# Nanobody variants against Microcystis BamE

The target was the outer membrane protein assembly factor BamE from Microcystis.

Target sequence: MREEILGELKLDLSAQQVIQLLGNPTQKGQVEFWAGDALYHQYWYYPNQGITLSMASETEKGQQNIAFIKLVSPSTLPTKRGITIGSSIEEVSLAYAKEKDQEMSIPDQTFVAGSIYGGLIFTFDQGRVIEIFLGAAAE

Starting nanobody, numbered sequentially along the chain: QLQLVESGGGLVQAGGSMRLSCAASRNISRDPVGWHRQAPGKQRELVAKIEGDGTKYADSVKGRFTISRDNTKNTVYLQMNSLKVEDTAVYYCAATDFYRDADYWGQGTQVTVSS

Predicted starting complex, target first:
Amino acid sequence: MREEILGELKLDLSAQQVIQLLGNPTQKGQVEFWAGDALYHQYWYYPNQGITLSMASETEKGQQNIAFIKLVSPSTLPTKRGITIGSSIEEVSLAYAKEKDQEMSIPDQTFVAGSIYGGLIFTFDQGRVIEIFLGAAAE
Amino acid sequence: QLQLVESGGGLVQAGGSMRLSCAASRNISRDPVGWHRQAPGKQRELVAKIEGDGTKYADSVKGRFTISRDNTKNTVYLQMNSLKVEDTAVYYCAATDFYRDADYWGQGTQVTVSS
């Protein structure tokens, strides 16, 4: 799952590459230190596209790269295997069956797919994807 | 929601070894986990972190400390060898849950290295 993509977005894109693809975010959050990965994180919000990025850096003002991506409506960005906001549970299950984490997945609520270096979390409402999370959560 | 409990600290002579444990209330194999320490009068500093199969260490502990994890026990370890008086600190484990956008900290365990 290390090569998973949401449209043209993938983990570890630089801030410059993100700006080239999406432009400046509508809003940036505060830079906060996160103790588990010991990196500085800042949210970049693109609400009109349904995109939220966490931009991580080694230092408070250092070079930022995408640490994770969250999609909600109105995003139309597909995963590499073609899952989008609005896809059905059945479509997700067919696309990611081999990667399903049985322990972390909750029937009809969340489908967790991935490896220790990257993974997808699909969140469902009434049988349809309402959120796609792509992160190095397995890190 | 996630609870972390450190154990294994105590008093040890310089040159000795000690193993710290960080037990989690749920599976944390997908979460980055870091060990931090805070000596009296100093700022908390990263000692070691584990993310997936990747590990990183502070320069001051490289070659002496090893971070590892046992996913069957939901536990992260810090093996500390060749301990020095300057390693004396309260040691904390921390995990970051990117999906829930939260850090979780343990209560800490004291390590005291005597000469």

All structures and outcomes below were computed, and none was measured in an experiment.

## 1. Glu51→Asp

Swapping Glu51→Asp in the binder's CDR2 left predicted affinity about the same. The glutamate had only grazed target Asp37 and Ala136, and the shorter aspartate just brushed target Glu139. Neither acid appeared to contribute much, and the starting nanobody remained the parent sequence.

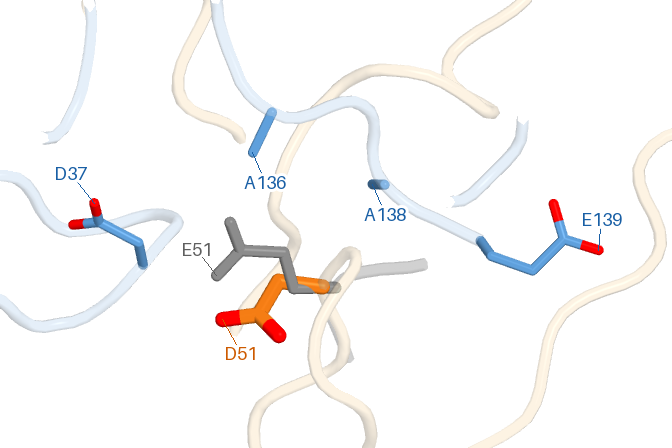
Glu51→Asp, with the old side chain in gray, the new one in orange, and target Asp37, Ala136, Ala138 and Glu139 in blue. Dashes in these pictures mark polar contacts in a single prediction; the text goes by what most predictions agree on, which may be fewer bonds.

## 2. Pro32→His

With Pro32→His in CDR1, the design was predicted to bind more weakly. Proline had rested against the target loop at Gly36 and Asp37, whereas the histidine could not be placed reliably. A compact, rigid ring may suit this close approach better than a larger polar one. Proline was kept.

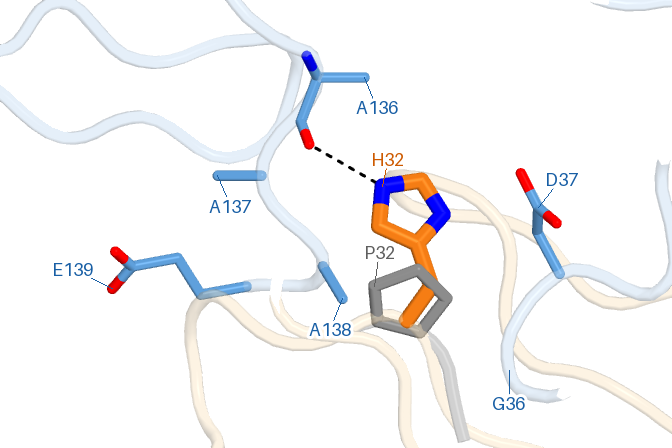
Pro32→His beside target Gly36, Asp37 and Ala136 through Glu139.

## 3. Gly52→Asp

Predicted affinity was lower after Gly52→Asp in CDR2, and the swap was dropped. Glycine had made no lasting contact with the target, and the aspartate's position was uncertain, so contacts did not explain the loss. The binder's loop may depend on glycine's flexibility.

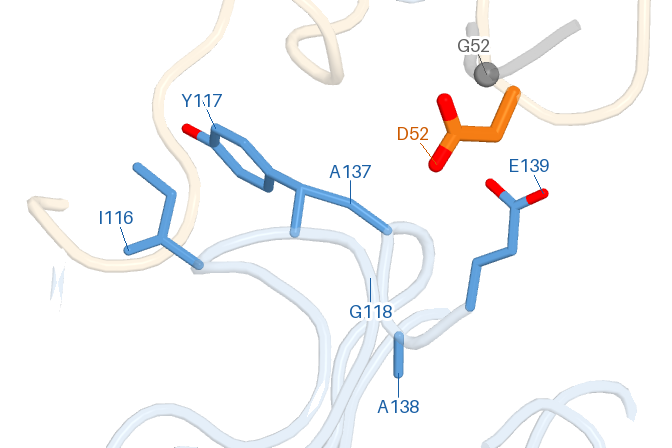
Gly52→Asp with target Ile116 through Gly118 and Ala137 through Glu139.

## 4. Asp31→His + Tyr99→Phe

The design carrying Asp31→His + Tyr99→Phe was predicted to bind about as tightly as the parent sequence, which stayed in place. Position 31 in CDR1 had no consistent target contact with either residue. In CDR3, phenylalanine kept the tyrosine's packing against target Ile121 and Phe133 but lost its hydrogen bond to target Thr123. This suggested that the ring mattered more than the hydroxyl, although the two swaps could have offset each other.

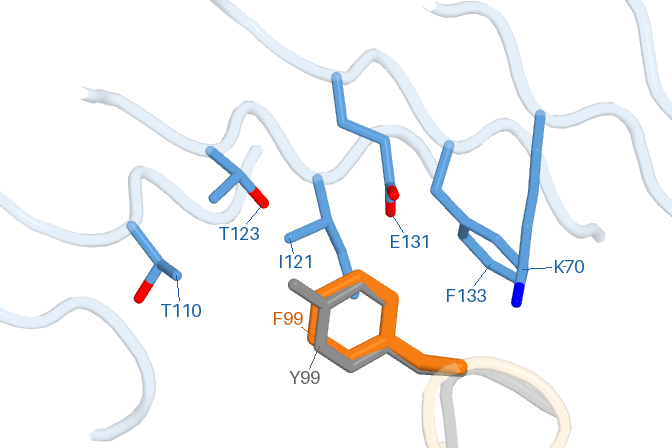
Tyr99→Phe among target Lys70, Thr110, Ile121, Thr123, Glu131 and Phe133.

## 5. Asp103→Ser

Asp103→Ser in CDR3 gave a lower predicted affinity. Aspartate had lain against target Trp34 and Ala35 while hydrogen bonding to the Ala35 backbone. Serine preserved that bond but lost the packing, so the smaller residue probably covered this patch less well. Aspartate stayed.

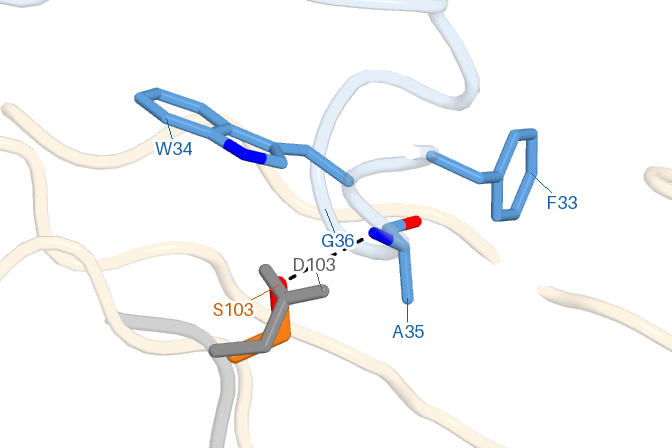
Asp103→Ser next to target Phe33, Trp34, Ala35 and Gly36.

## 6. Gly34→Tyr

After Gly34→Tyr in CDR1, the nanobody was predicted to bind much more weakly. Glycine had formed a backbone-to-backbone hydrogen bond with target Gly36, and no dependable arrangement emerged for the tyrosine. Main chains this close together likely left no room for an aromatic ring. The swap was discarded.

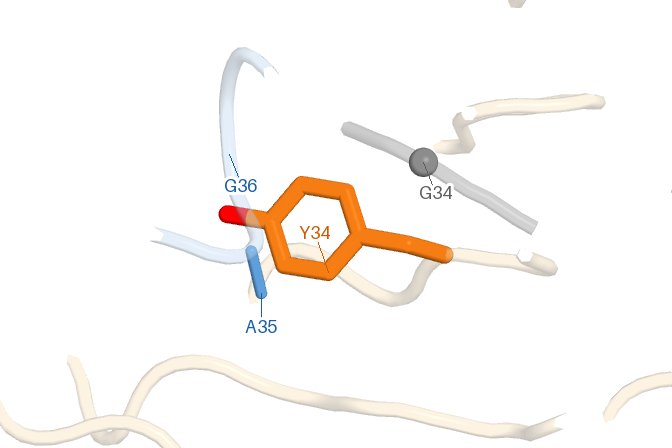
Gly34→Tyr with target Ala35 and Gly36.

## 7. Val33→His + Gly34→Gln

Predicted affinity was far lower for Val33→His + Gly34→Gln, and neither swap was kept. In the parent sequence, Val33 lightly touched target Gly36, and Gly34 bonded to that residue's backbone. The placement of both new residues was uncertain. Crowding at position 34 would agree with design 6, but the histidine's share of the loss could not be separated out.

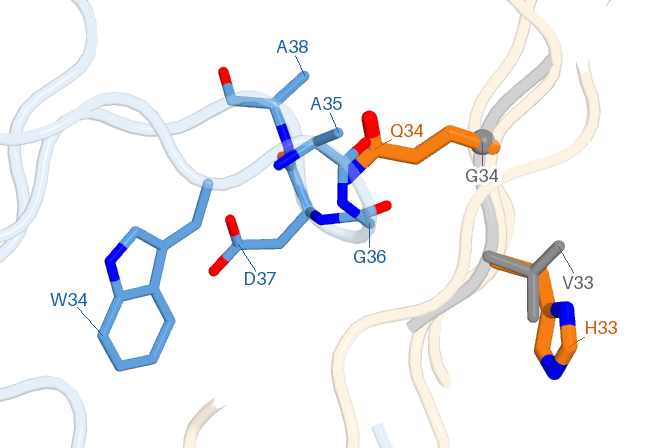
Val33→His + Gly34→Gln laid onto the parent's pose, with target Trp34 through Ala38.

## 8. Asp53→Thr + Thr96→Ala

Together, Asp53→Thr + Thr96→Ala gave a higher predicted affinity, and this design became the parent sequence. In CDR2, Asp53 had packed against and hydrogen bonded to target Tyr117, while threonine made no persistent contact. In CDR3, Ala96 kept the contact with target Trp34 and rested on target Gly36, whose backbone Thr96 had hydrogen bonded.

Nearby, binder Asp103 gained a hydrogen bond to that same backbone. Binder Pro32 lost its packing with target Gly36, as did binder Phe98 with target Asp37. The smaller alanine may have let the target loop settle more comfortably, but neither swap was tested alone, so the gain belonged to the pair.

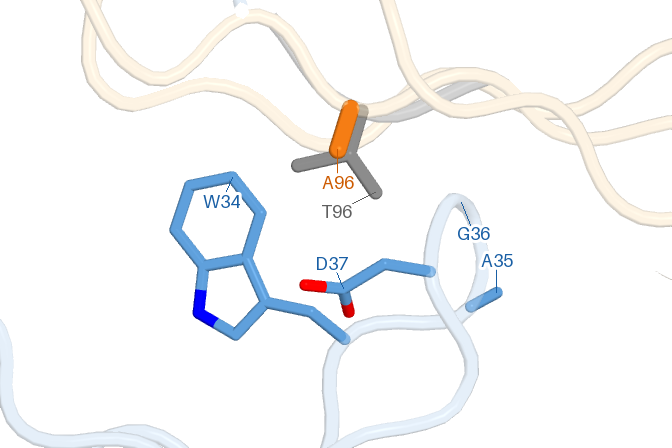
Thr96→Ala beside target Trp34, Ala35, Gly36 and Asp37.

## 9. Phe98→Tyr

The Phe98→Tyr design was predicted to bind more tightly and took over as the parent sequence. This CDR3 phenylalanine had sat among target Trp34, His41, Phe68 and Phe133. Tyrosine held those contacts, added packing against target Asp37 and Ala67, and hydrogen bonded to Asp37. An aromatic pocket with an acid at its edge seemed well matched to a ring tipped with a hydroxyl.

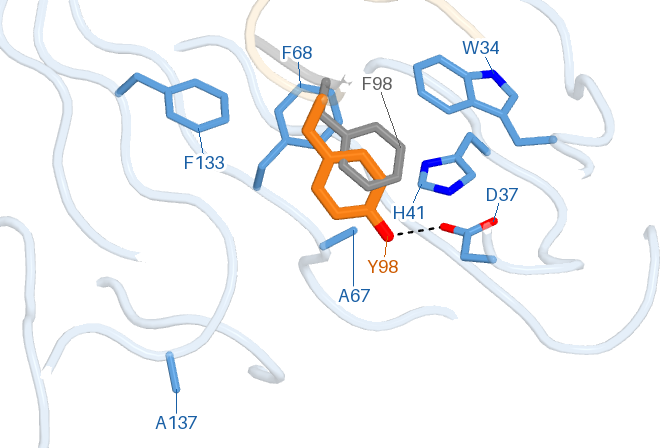
Phe98→Tyr among target Trp34, Asp37, His41, Ala67, Phe68 and Phe133.

## 10. Gly34→Asp

Gly34→Asp sharply lowered predicted affinity. Glycine's backbone bond to target Gly36 gave way to a model with no trustworthy placement for the aspartate. Although much smaller than tyrosine, aspartate also fared badly, which pointed to very little space at this position. Burying a charge could have added to the cost. Glycine was retained.

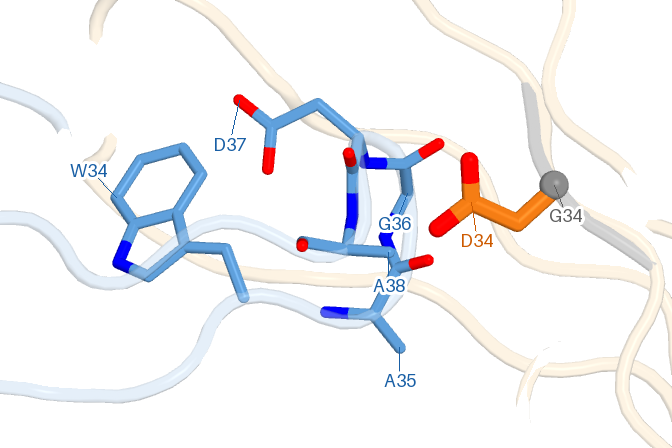
Gly34→Asp superimposed on the parent's pose, with target Trp34 through Ala38.

## 11. Lys49→Tyr

With Lys49→Tyr in CDR2, the design was predicted to bind far more weakly and was set aside. In the parent sequence, lysine hydrogen bonded to the backbone of target Asp37 and formed a salt bridge with target Glu58. The tyrosine's position could not be established. A flexible, positive side chain plausibly suited this acidic area better than a bulky, neutral ring.

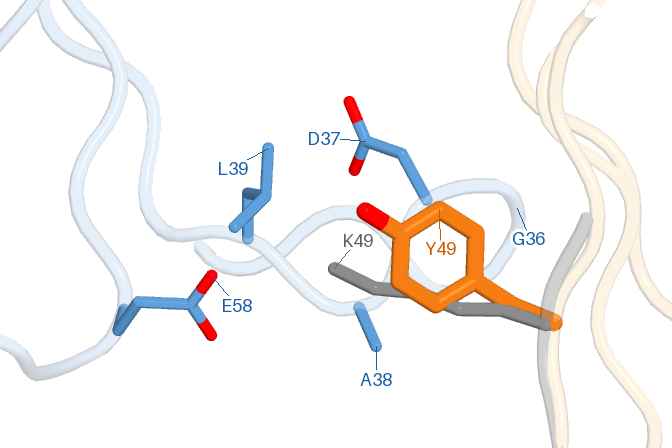
Lys49→Tyr laid onto the parent's pose, with target Gly36 through Leu39 and Glu58.

## 12. Asp101→Gly

Predicted affinity was higher with Asp101→Gly in the binder's CDR3, and the swap entered the parent sequence. Aspartate had packed against target Tyr43 and hydrogen bonded to it, whereas glycine only skimmed target Trp34 and Tyr43. Meanwhile, the backbone of binder Tyr99 gained a hydrogen bond to target Lys70. Glycine may have freed the loop to make that bond, or spared it the cost of holding a charge against an aromatic surface.

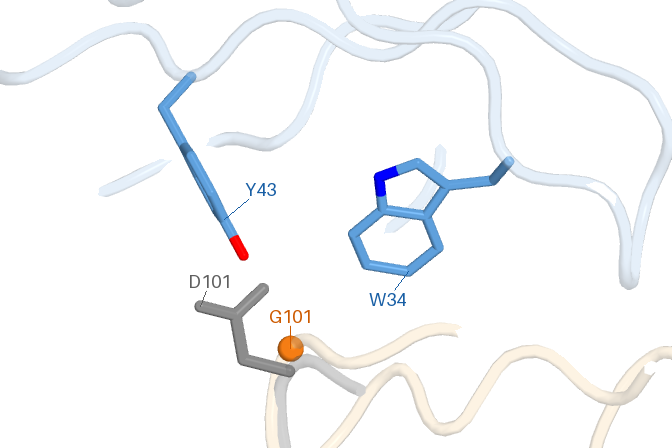
Binder Asp101→Gly near target Trp34 and Tyr43.

## 13. Asp97→Tyr

The nanobody with Asp97→Tyr in CDR3 was predicted to bind more weakly, so the parent sequence stood. Aspartate had made only glancing contact with target Trp34, and tyrosine found no stable partner. So small a change in contacts did not explain the result, though aspartate may have helped shape the loop.

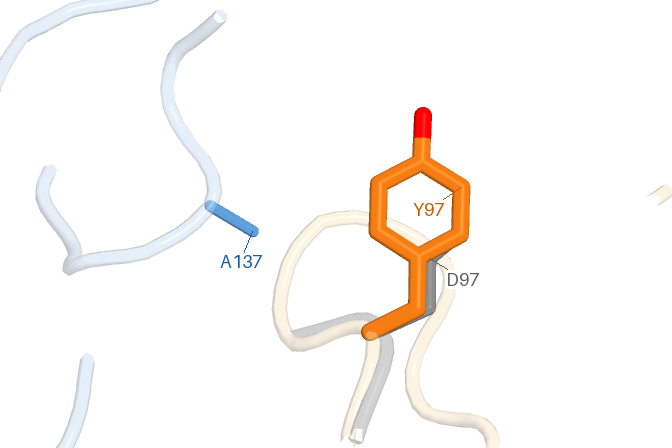
Asp97→Tyr with target Ala137.

## 14. Gly34→Asn + Tyr98→Phe

Combining Gly34→Asn + Tyr98→Phe made predicted affinity much lower, and both swaps were dropped. Asparagine hydrogen bonded to the backbone of target Ala35 and Gly36, replacing glycine's main-chain bond. Phenylalanine lost the hydrogen bond to target Asp37 and the packing against target Ala67, Phe133 and Ala136. The parent's backbone bonds from binder Val33 to target Gly36 and from binder Tyr99 to target Lys70 also disappeared.

Both swaps probably contributed, since phenylalanine had trailed tyrosine in design 9 and every other design lacking Gly34 had fared very poorly.

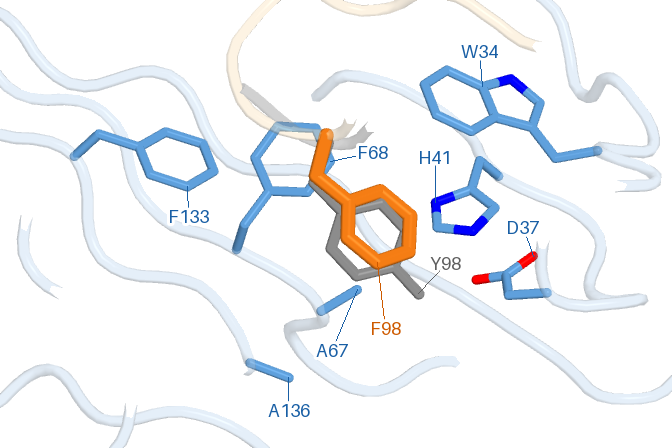
Tyr98→Phe among target Trp34, Asp37, His41, Ala67, Phe68, Phe133 and Ala136.

## 15. Tyr98→Met

Tyr98→Met lowered predicted affinity and was not carried forward. Tyrosine had contacted target Trp34, Asp37, His41, Ala67, Phe68, Phe133 and Ala136. Methionine reached only Phe68 and made no hydrogen bond to Asp37. Hydrophobicity alone apparently could not replace a broad ring with a polar tip.

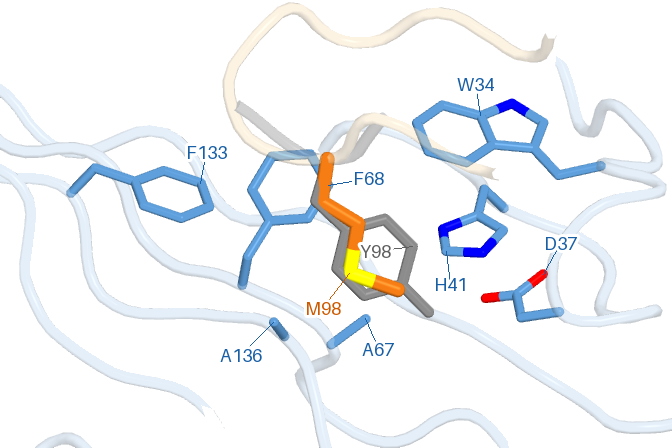
Tyr98→Met with target Trp34, Asp37, His41, Ala67, Phe68, Phe133 and Ala136.

## The final design and what the predictions favored

Design 12 was the best overall. It carried Asp53→Thr + Thr96→Ala + Phe98→Tyr + Asp101→Gly and was predicted to bind far more tightly than the starting nanobody, with a confidently modelled interface.

Final sequence: QLQLVESGGGLVQAGGSMRLSCAASRNISRDPVGWHRQAPGKQRELVAKIEGTGTKYADSVKGRFTISRDNTKNTVYLQMNSLKVEDTAVYYCAAADYYRGADYWGQGTQVTVSS

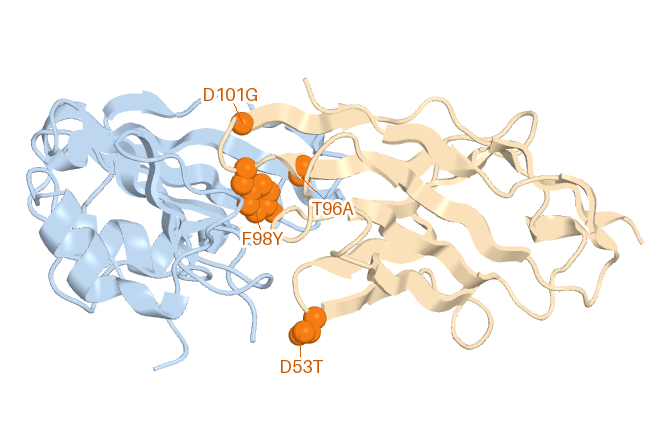
The whole final complex, with the target in pale blue, the binder in pale orange and the side chains that differ from the start as orange spheres.

The predictions favored a binder that fitted closely around target Trp34 through Ala38. Binder Val33 and Gly34 bonded backbone to backbone with target Gly36, while Pro32, Lys49 and Asp103 each outperformed the replacement tried. Binder His36, Leu46, Ala94 and Trp105 also lined this stretch but were never varied. Nor were the salt bridges from binder Arg30 to target Asp101 and from binder Lys56 to target Glu58.

In CDR3, the preferred residue at 98 was tyrosine, which filled the aromatic pocket and bonded to target Asp37. Either tyrosine or phenylalanine appeared to serve at 99, against target Ile121 and Phe133. Glycine was favored over aspartate at binder position 101, and alanine at 96 was favored in combination with threonine at 53.

Above all, the predictions argued against adding a side chain at binder position 34 or trading the positive Lys49 for an aromatic ring. They also discouraged the bulkier residues tried at binder positions 32, 52 and 97, a smaller one at 103, and the loss of the ring at 98.